Researcher: The target is a periplasmic protein from Helicobacter, possibly a single domain of it: MRFLVVFLLIFGINLGAKNIEEGLKFLEIPNAKKEVLREAMIEFYKQRQNYHKNNEIVEYGILSEIAKNGYGSVNFVEYQRKLENIYQDYIHAKITFYRSIGQILDEQEIVNLMEFIGED

The starting minibinder is: MKLSPEEKKIGESIFEKLSSISSDKDFAEALNSLSEDEFALLIYNDLDDEDDEFLVRIMKAFLQP

Predicted complex (target, then binder):
């Protein structure tokens, strides 16, 4: 029983990767849509990287200030405002990406995409 | 988009590297380590039209929490 379960997990991981490759054939996204989708993905990647960088800087700044100046000296209200702005920008970028997906892909293409993404 | 031979070679190298990664977590981490320019070279390396694999894997990485 244990060996069979371990074998199936390892084998299943390989089947999952192969499933993704086979799943790409079923999306049948026209090349013109793929080009527009690539452009949207590049823009979202840029915004995603900006989010990660900005968030890390602020969170490190909080910890650094606590370590250097003590908890009582930290302006947590101002750090909260900074994080809220960073999160708002990322949410806007994410919604913009979802809007782009909805304008590029038709409803069946989106269903097909959701189906393959959900195949963990 | 028109890529120079050097740019195509860079994109192909990144494509080969990411293609060899079987773990979705490791794939997403490798993807996130790319510069904006490297990502653009990767995404436009898919000029053969038949390799939709990276669109789905990248979309999966984008849509994870």
């Amino acid at each position: 029983m244990r060996f069979l379960v371990v074998f199936l997990l390892i084998f299943g991981i390989n089947l999952g990767a192969k499933n993704i490759e086979e799943g790409l054939k079923f999306l049948e996204i026209p090349n013109a849509k793929k080009e527009v989708l690539r452009e949207a993905m590049i823009e979202f990647y840029k915004q995603r990287q900006n989010y990660h960088k900005n968030n890390e800087i602020v969170e490190y700044g909080i910890l650094s200030e606590i370590a250097k100046n003590g908890y009582g000296s930290v302006n947590f209200v101002e750090y909260q405002r900074k994080l809220e702005n960073i999160y708002q920008d990322y949410i806007h970028a994410k919604i913009t990406f979802y809007r782009s997906i909805g304008q590029i892909l038709d409803e069946q293409e989106i269903v097909n995409l959701m189906e393959f993404i959900g195949e963990d | 988009m028109k890529l120079s031979p050097e740019e195509k070679k860079i994109g192909e190298s990144i494509f080969e590297k990411l293609s060899s990664i079987s773990s979705d977590k490791d794939f997403a981490e490798a993807l996130n380590s790319l510069s904006e320019d490297e990502f653009a070279l990767l995404i436009y390396n898919d000029l053969d039209d038949e390799d939709d694999e990276f669109l789905v894997r990248i979309m999966k990485a984008f849509l994870q929490p």

Modeller: All structures and effects on binding here are computed predictions, not measurements.

Researcher: What does E36→P + E53→V do to the binder?

Modeller: It is predicted to bind about as tightly, so the starting design remains the incumbent. Proline in the binder's third helix rests against target K46, as glutamate did. In the fourth helix, E53 grazed target L24, while valine packs against I20. Binder V56 trades target L27 for F26, with no apparent net benefit.

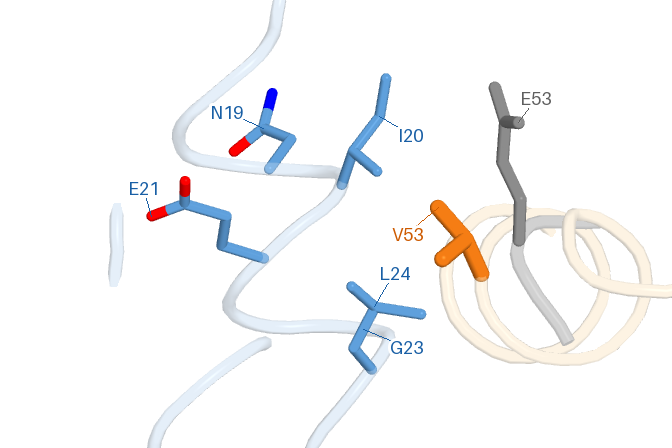
E53→V near target I20 and L24, with the old side chain gray, the new one orange and target residues blue. Dashes in these pictures mark polar contacts in a single prediction; the description keeps to bonds found in a majority of the models.

Researcher: And N32→L + M59→Y?

Modeller: This candidate is predicted to bind more weakly and is dropped; no reliable bound structure emerges. N32, in the second helix, made a backbone hydrogen bond to target Q49. M59, in the fourth, sat among target L37, M41, F97, I101 and L113. A rigid tyrosine with a polar tip may suit that greasy pocket poorly, though either mutation could be responsible.

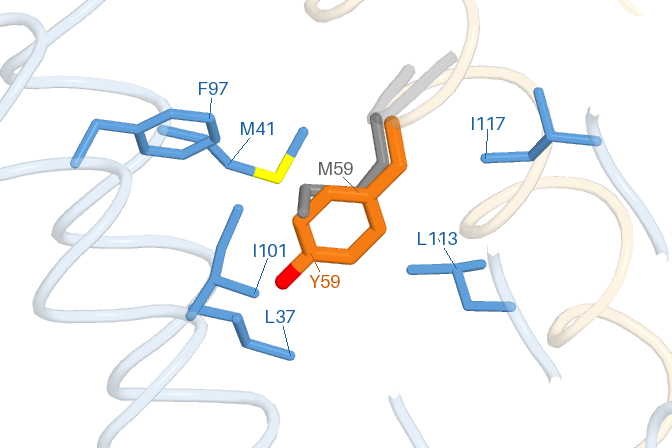
M59→Y amid target L37, M41, F97, I101 and L113.

Researcher: What about V56→L + M59→L, both in the fourth helix?

Modeller: The pair is predicted to bind more tightly and becomes the incumbent. L56 keeps valine's contact with target F116 and reaches F26 instead of L27. L59 retains most of methionine's pocket, losing I101 but adding F26. Leucines plausibly fit this hydrophobic surface better, though their contributions cannot be separated.

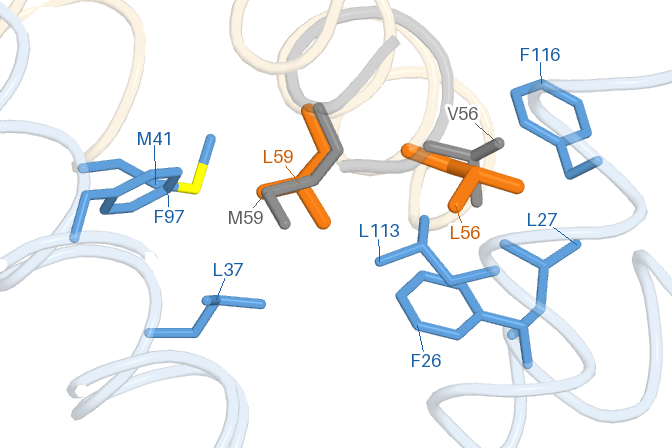
V56→L and M59→L with target F26, L37, M41, F97, L113 and F116.

Researcher: How does S35→T + L47→A compare with that?

Modeller: Predicted binding is essentially unchanged, and the incumbent stays. Both positions lie in binder loops. Serine and threonine alike only brush target Y45, and neither residue at 47 keeps a stable contact.

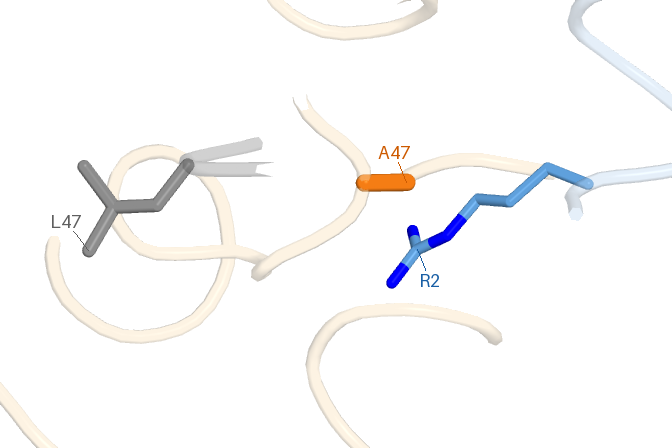
L47→A near target R2, with the old binder overlaid on the new pose.

Researcher: Next is E53→I + F62→L.

Modeller: It is predicted to bind far more weakly, with no dependable placement on the target, and is discarded. E53 only skimmed target L27, whereas F62, near the end of the fourth helix, lay against M41, F44, Y45, R48 and F97. Losing that ring might matter, but this pair cannot show which mutation is at fault.

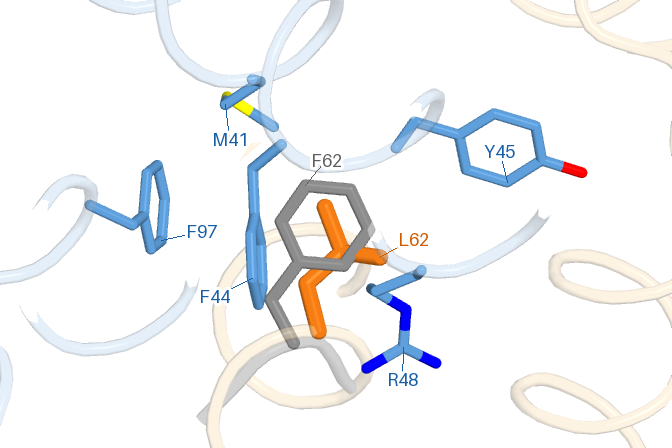
F62→L by target M41, F44, Y45, R48 and F97, with the candidate overlaid on the earlier pose.

Researcher: What happens with L47→G + F62→L?

Modeller: That is predicted to bind more tightly, and both mutations carry forward. Loop position 47 still has no lasting contact. L62 keeps target M41, F44 and F97, gives up packing on Y45 and R48, and hydrogen-bonds to R48 through its backbone, as binder Q64 now does. Binder D52 gains a hydrogen bond to the target's I29 backbone, while L59 loses target L37 and M41. So leucine can work at 62, suggesting the previous failure involved E53→I or the absence of G47.

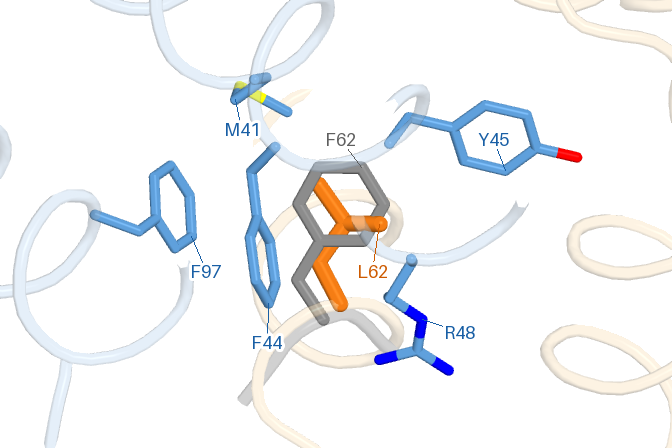
F62→L against target M41, F44, Y45, R48 and F97.

Researcher: And L34→N + R57→L?

Modeller: The candidate is predicted to bind much more weakly, and is rejected without a trustworthy pose. L34, in a loop, bonded to target Y45 through its backbone, and R57, in the fourth helix, hardly reached target F116. Asparagine could in principle make the same bond, so the contacts do not explain the loss.

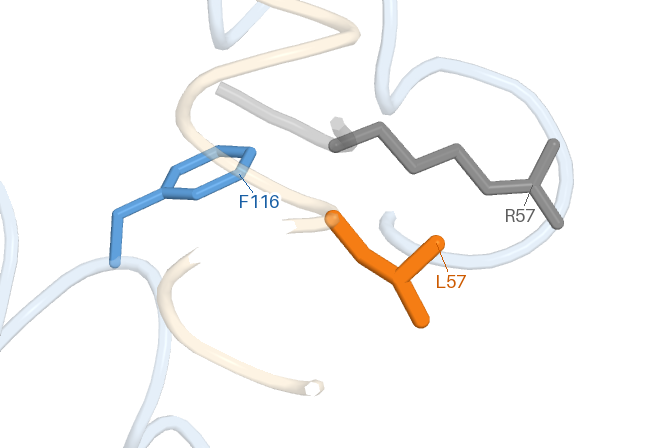
R57→L beside target F116.

Researcher: Does E36→P + L62→I change anything?

Modeller: Predicted binding stays about level, so neither is kept. Proline again lies against target K46. Isoleucine preserves leucine's packing on target M41, F44 and F97 and its backbone bond to R48, suggesting this patch accepts either branched shape.

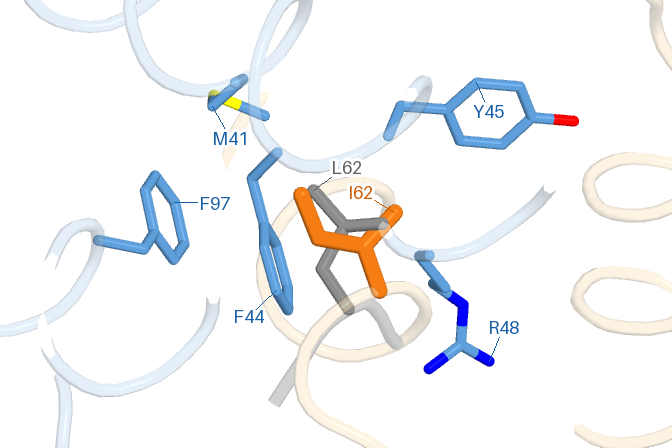
L62→I among target M41, F44, Y45, R48 and F97.

Researcher: How does I43→M + E53→T fare?

Modeller: It is predicted to bind far more weakly and is set aside, lacking a convincing bound structure. I43, in the third helix, packed against target R38, M41 and I42, with a backbone hydrogen bond to R38. E53 was only marginally in touch with target F116. The lost packing is one possible cause, but I cannot single out either mutation.

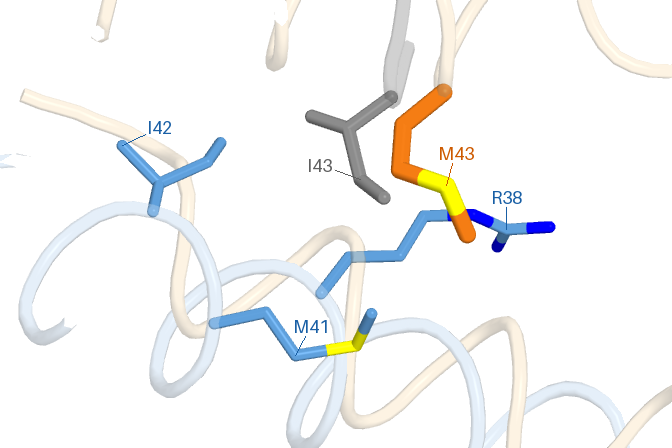
I43→M near target R38, M41 and I42, with the candidate superimposed on the earlier pose.

Researcher: What about E53→M + L63→V?

Modeller: This one is predicted to bind more weakly, and the incumbent holds. Methionine reaches target G23 and L27, which glutamate did not pack against. At the end of the fourth helix, the shorter valine keeps target Y98 but exchanges F97 for I117. Binder D52 also loses its bond to the target's I29 backbone. These losses may outweigh the added hydrophobic contact.

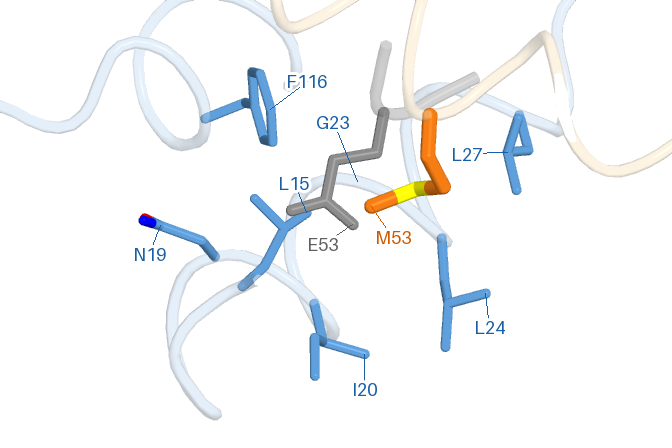
E53→M with target G23, L24, L27 and F116.

Researcher: And S35→T + L41→I?

Modeller: No real difference in binding is predicted, and neither is adopted. Threonine again just grazes target Y45, and binder position 41, in the third helix, makes no persistent contact with either side chain. Conservative swaps at the margins seem to matter little.

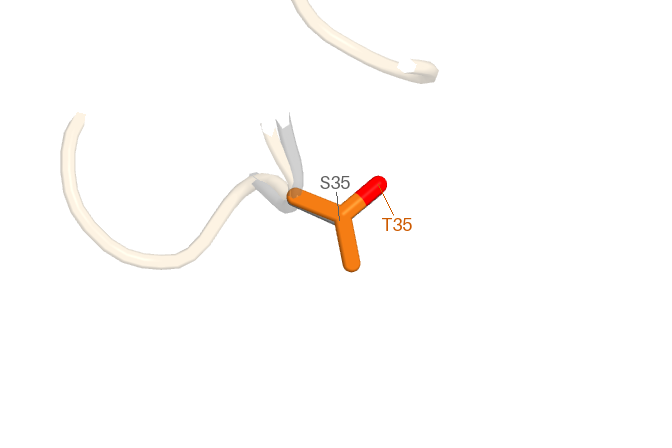
S35→T, with no target residue close enough to be drawn.

Researcher: What comes of D24→E + K60→P?

Modeller: The pair is predicted to bind much more weakly, has no credible pose and is dropped. D24, in the second helix, sat near the like-charged target D120, and glutamate keeps that charge. K60 packed against target F116 and I117 and hydrogen-bonded to the I117 backbone. Proline lacks that long side chain and tends to disrupt helices, making it the likelier culprit, although it is not isolated here.

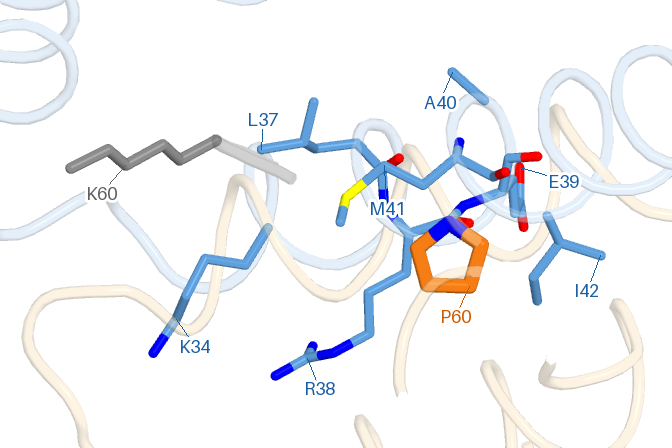
K60→P with target K34, L37, R38, M41 and I42, the candidate overlaid on the earlier pose.

Researcher: How about E36→K + F39→H, in the third helix?

Modeller: It is predicted to bind far more weakly, so the incumbent stands. Lysine still touches target K46, but now brings a like charge. F39 covered target I42 and Y45, whereas the smaller, more polar histidine keeps only Y45. Binder I43 also loses target M41, and D52 its bond to target I29. Repulsion and poorer hydrophobic cover could both contribute.

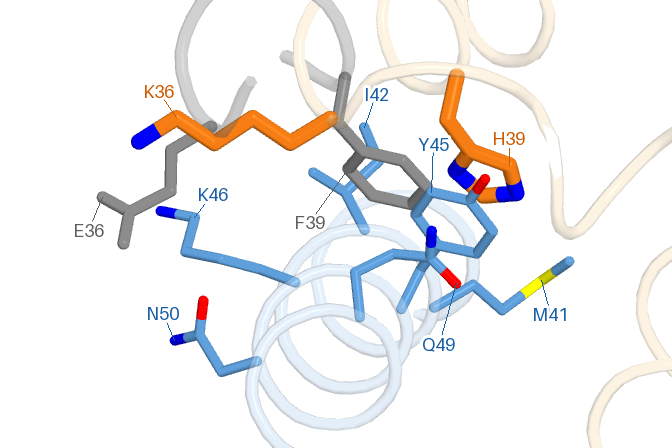
E36→K and F39→H facing target I42, Y45 and K46.

Researcher: And D52→L + L55→M, in the fourth?

Modeller: This candidate is predicted to bind more weakly and is not kept. D52 formed a salt bridge with target K34 and a hydrogen bond to the I29 backbone. Leucine can make neither, and packs against L24 and I29 instead. M55 adds target L37 and R38 to the K34 and M41 that L55 touched. I infer that the extra packing does not repay the lost polar anchor.

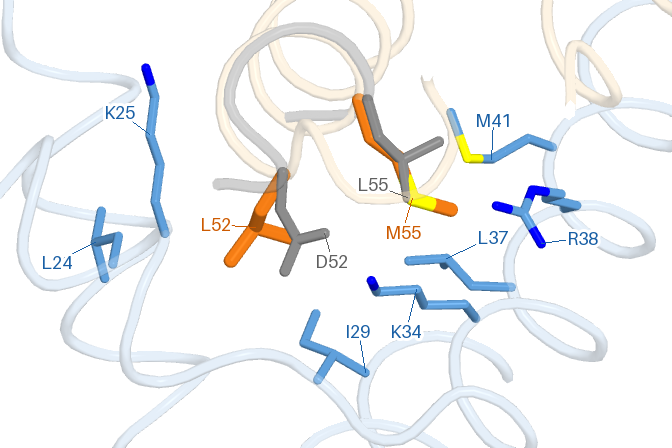
D52→L and L55→M near target L24, I29, K34, L37, R38 and M41.

Researcher: What does I43→M + A61→V give?

Modeller: It is predicted to bind more tightly and takes over as incumbent. M43 keeps the backbone bond to target R38 and the packing on R38 and I42. It leaves M41, which binder F39 picks up, while binder A40 meets I42. In the fourth helix, A61 scarcely reached target R48, but V61 hydrogen-bonds to it through the backbone, perhaps reflecting a small shift. Neither mutation earns sole credit, but methionine at 43 is evidently not ruinous in every setting, which casts suspicion on E53→T earlier.

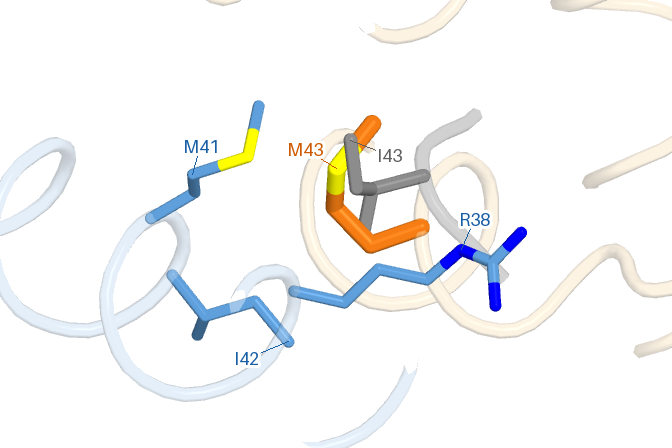
I43→M alongside target R38, M41 and I42.

Researcher: And L56→M + R57→N?

Modeller: The pair is predicted to bind far more weakly and is discarded, with no well-defined complex. L56 packed against target F116, which R57 merely brushed. Asparagine is poor at supporting helices, and both candidates replacing R57 lose their pose. That hints at a role for the arginine, though each carries a second mutation.

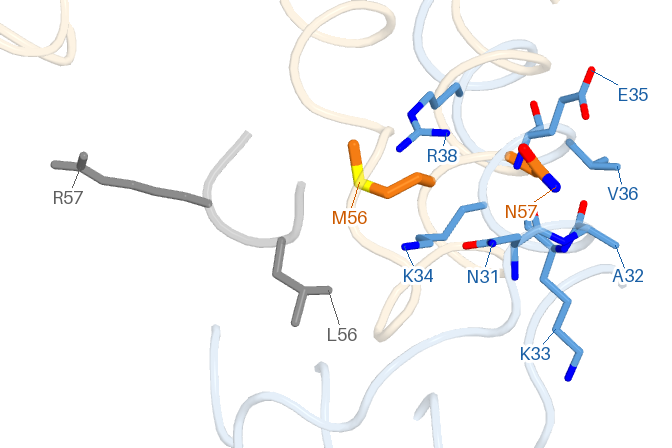
L56→M and R57→N near target K33, K34, E35 and R38, with the candidate superimposed on the earlier pose.

Researcher: What about M43→F + E50→Q?

Modeller: It is predicted to bind more weakly, leaving the incumbent in place. Loop position 50 has no consistent contact either way. F43 packs against target R38, M41 and I42, but the backbone bond to R38 disappears, and binder F39 loses M41. Binder D52 gains a salt bridge to R38. The rigid ring may fit less well than isoleucine or methionine, both of which allow that backbone bond.

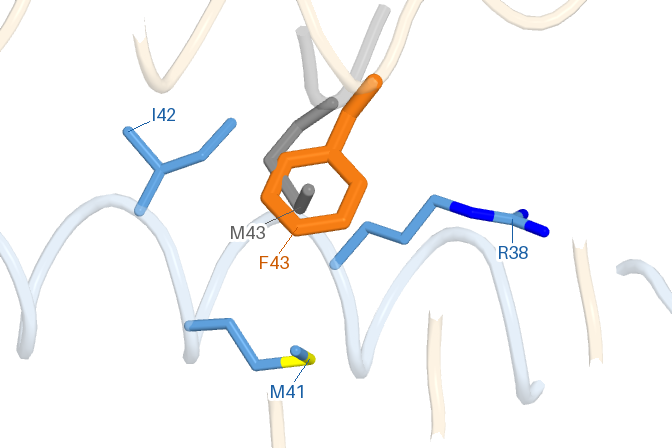
M43→F at target R38, M41 and I42, with the old binder overlaid on the new pose.

Researcher: Which design is best overall?

Modeller: The one carrying I43→M + L47→G + V56→L + M59→L + A61→V + F62→L, which is predicted to bind far more tightly than the start, with a confidently modelled interface: MKLSPEEKKIGESIFEKLSSISSDKDFAEALNSLSEDEFALLMYNDGDDEDDEFLLRILKVLLQP

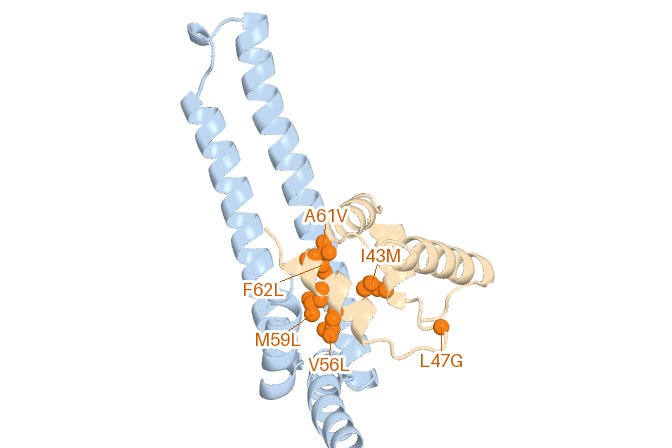
The whole final complex, with the target pale blue, the binder pale orange and side chains differing from the start as orange spheres.

Researcher: What does this target want from a binder?

Modeller: The predictions favor an intact fourth helix presenting medium-sized aliphatic side chains to the target's hydrophobic face. Leucines at binder 55, 56, 59, 62 and 63 together cover target M41, F44, F97, Y98, L113, F116 and I117, and isoleucine also serves at 62. From the third helix, they favor phenylalanine at 39 and methionine at 43 over target R38, M41, I42 and Y45.

Polar anchors surround that core. Binder D52 holds target K34 and the I29 backbone, K60 reaches the I117 and E119 backbone, and D46 pairs with R38. The binder's backbone also bonds to target R38, Y45, R48 and Q49.

Since mutations come in pairs, the warnings are inferences. The predictions disfavor aromatic rings at 43 or 59, proline at 60, lysine at 36 combined with histidine at 39, and trading D52 for hydrophobic contact. They also favor keeping E53 and R57, since no candidate replacing either improves on its incumbent.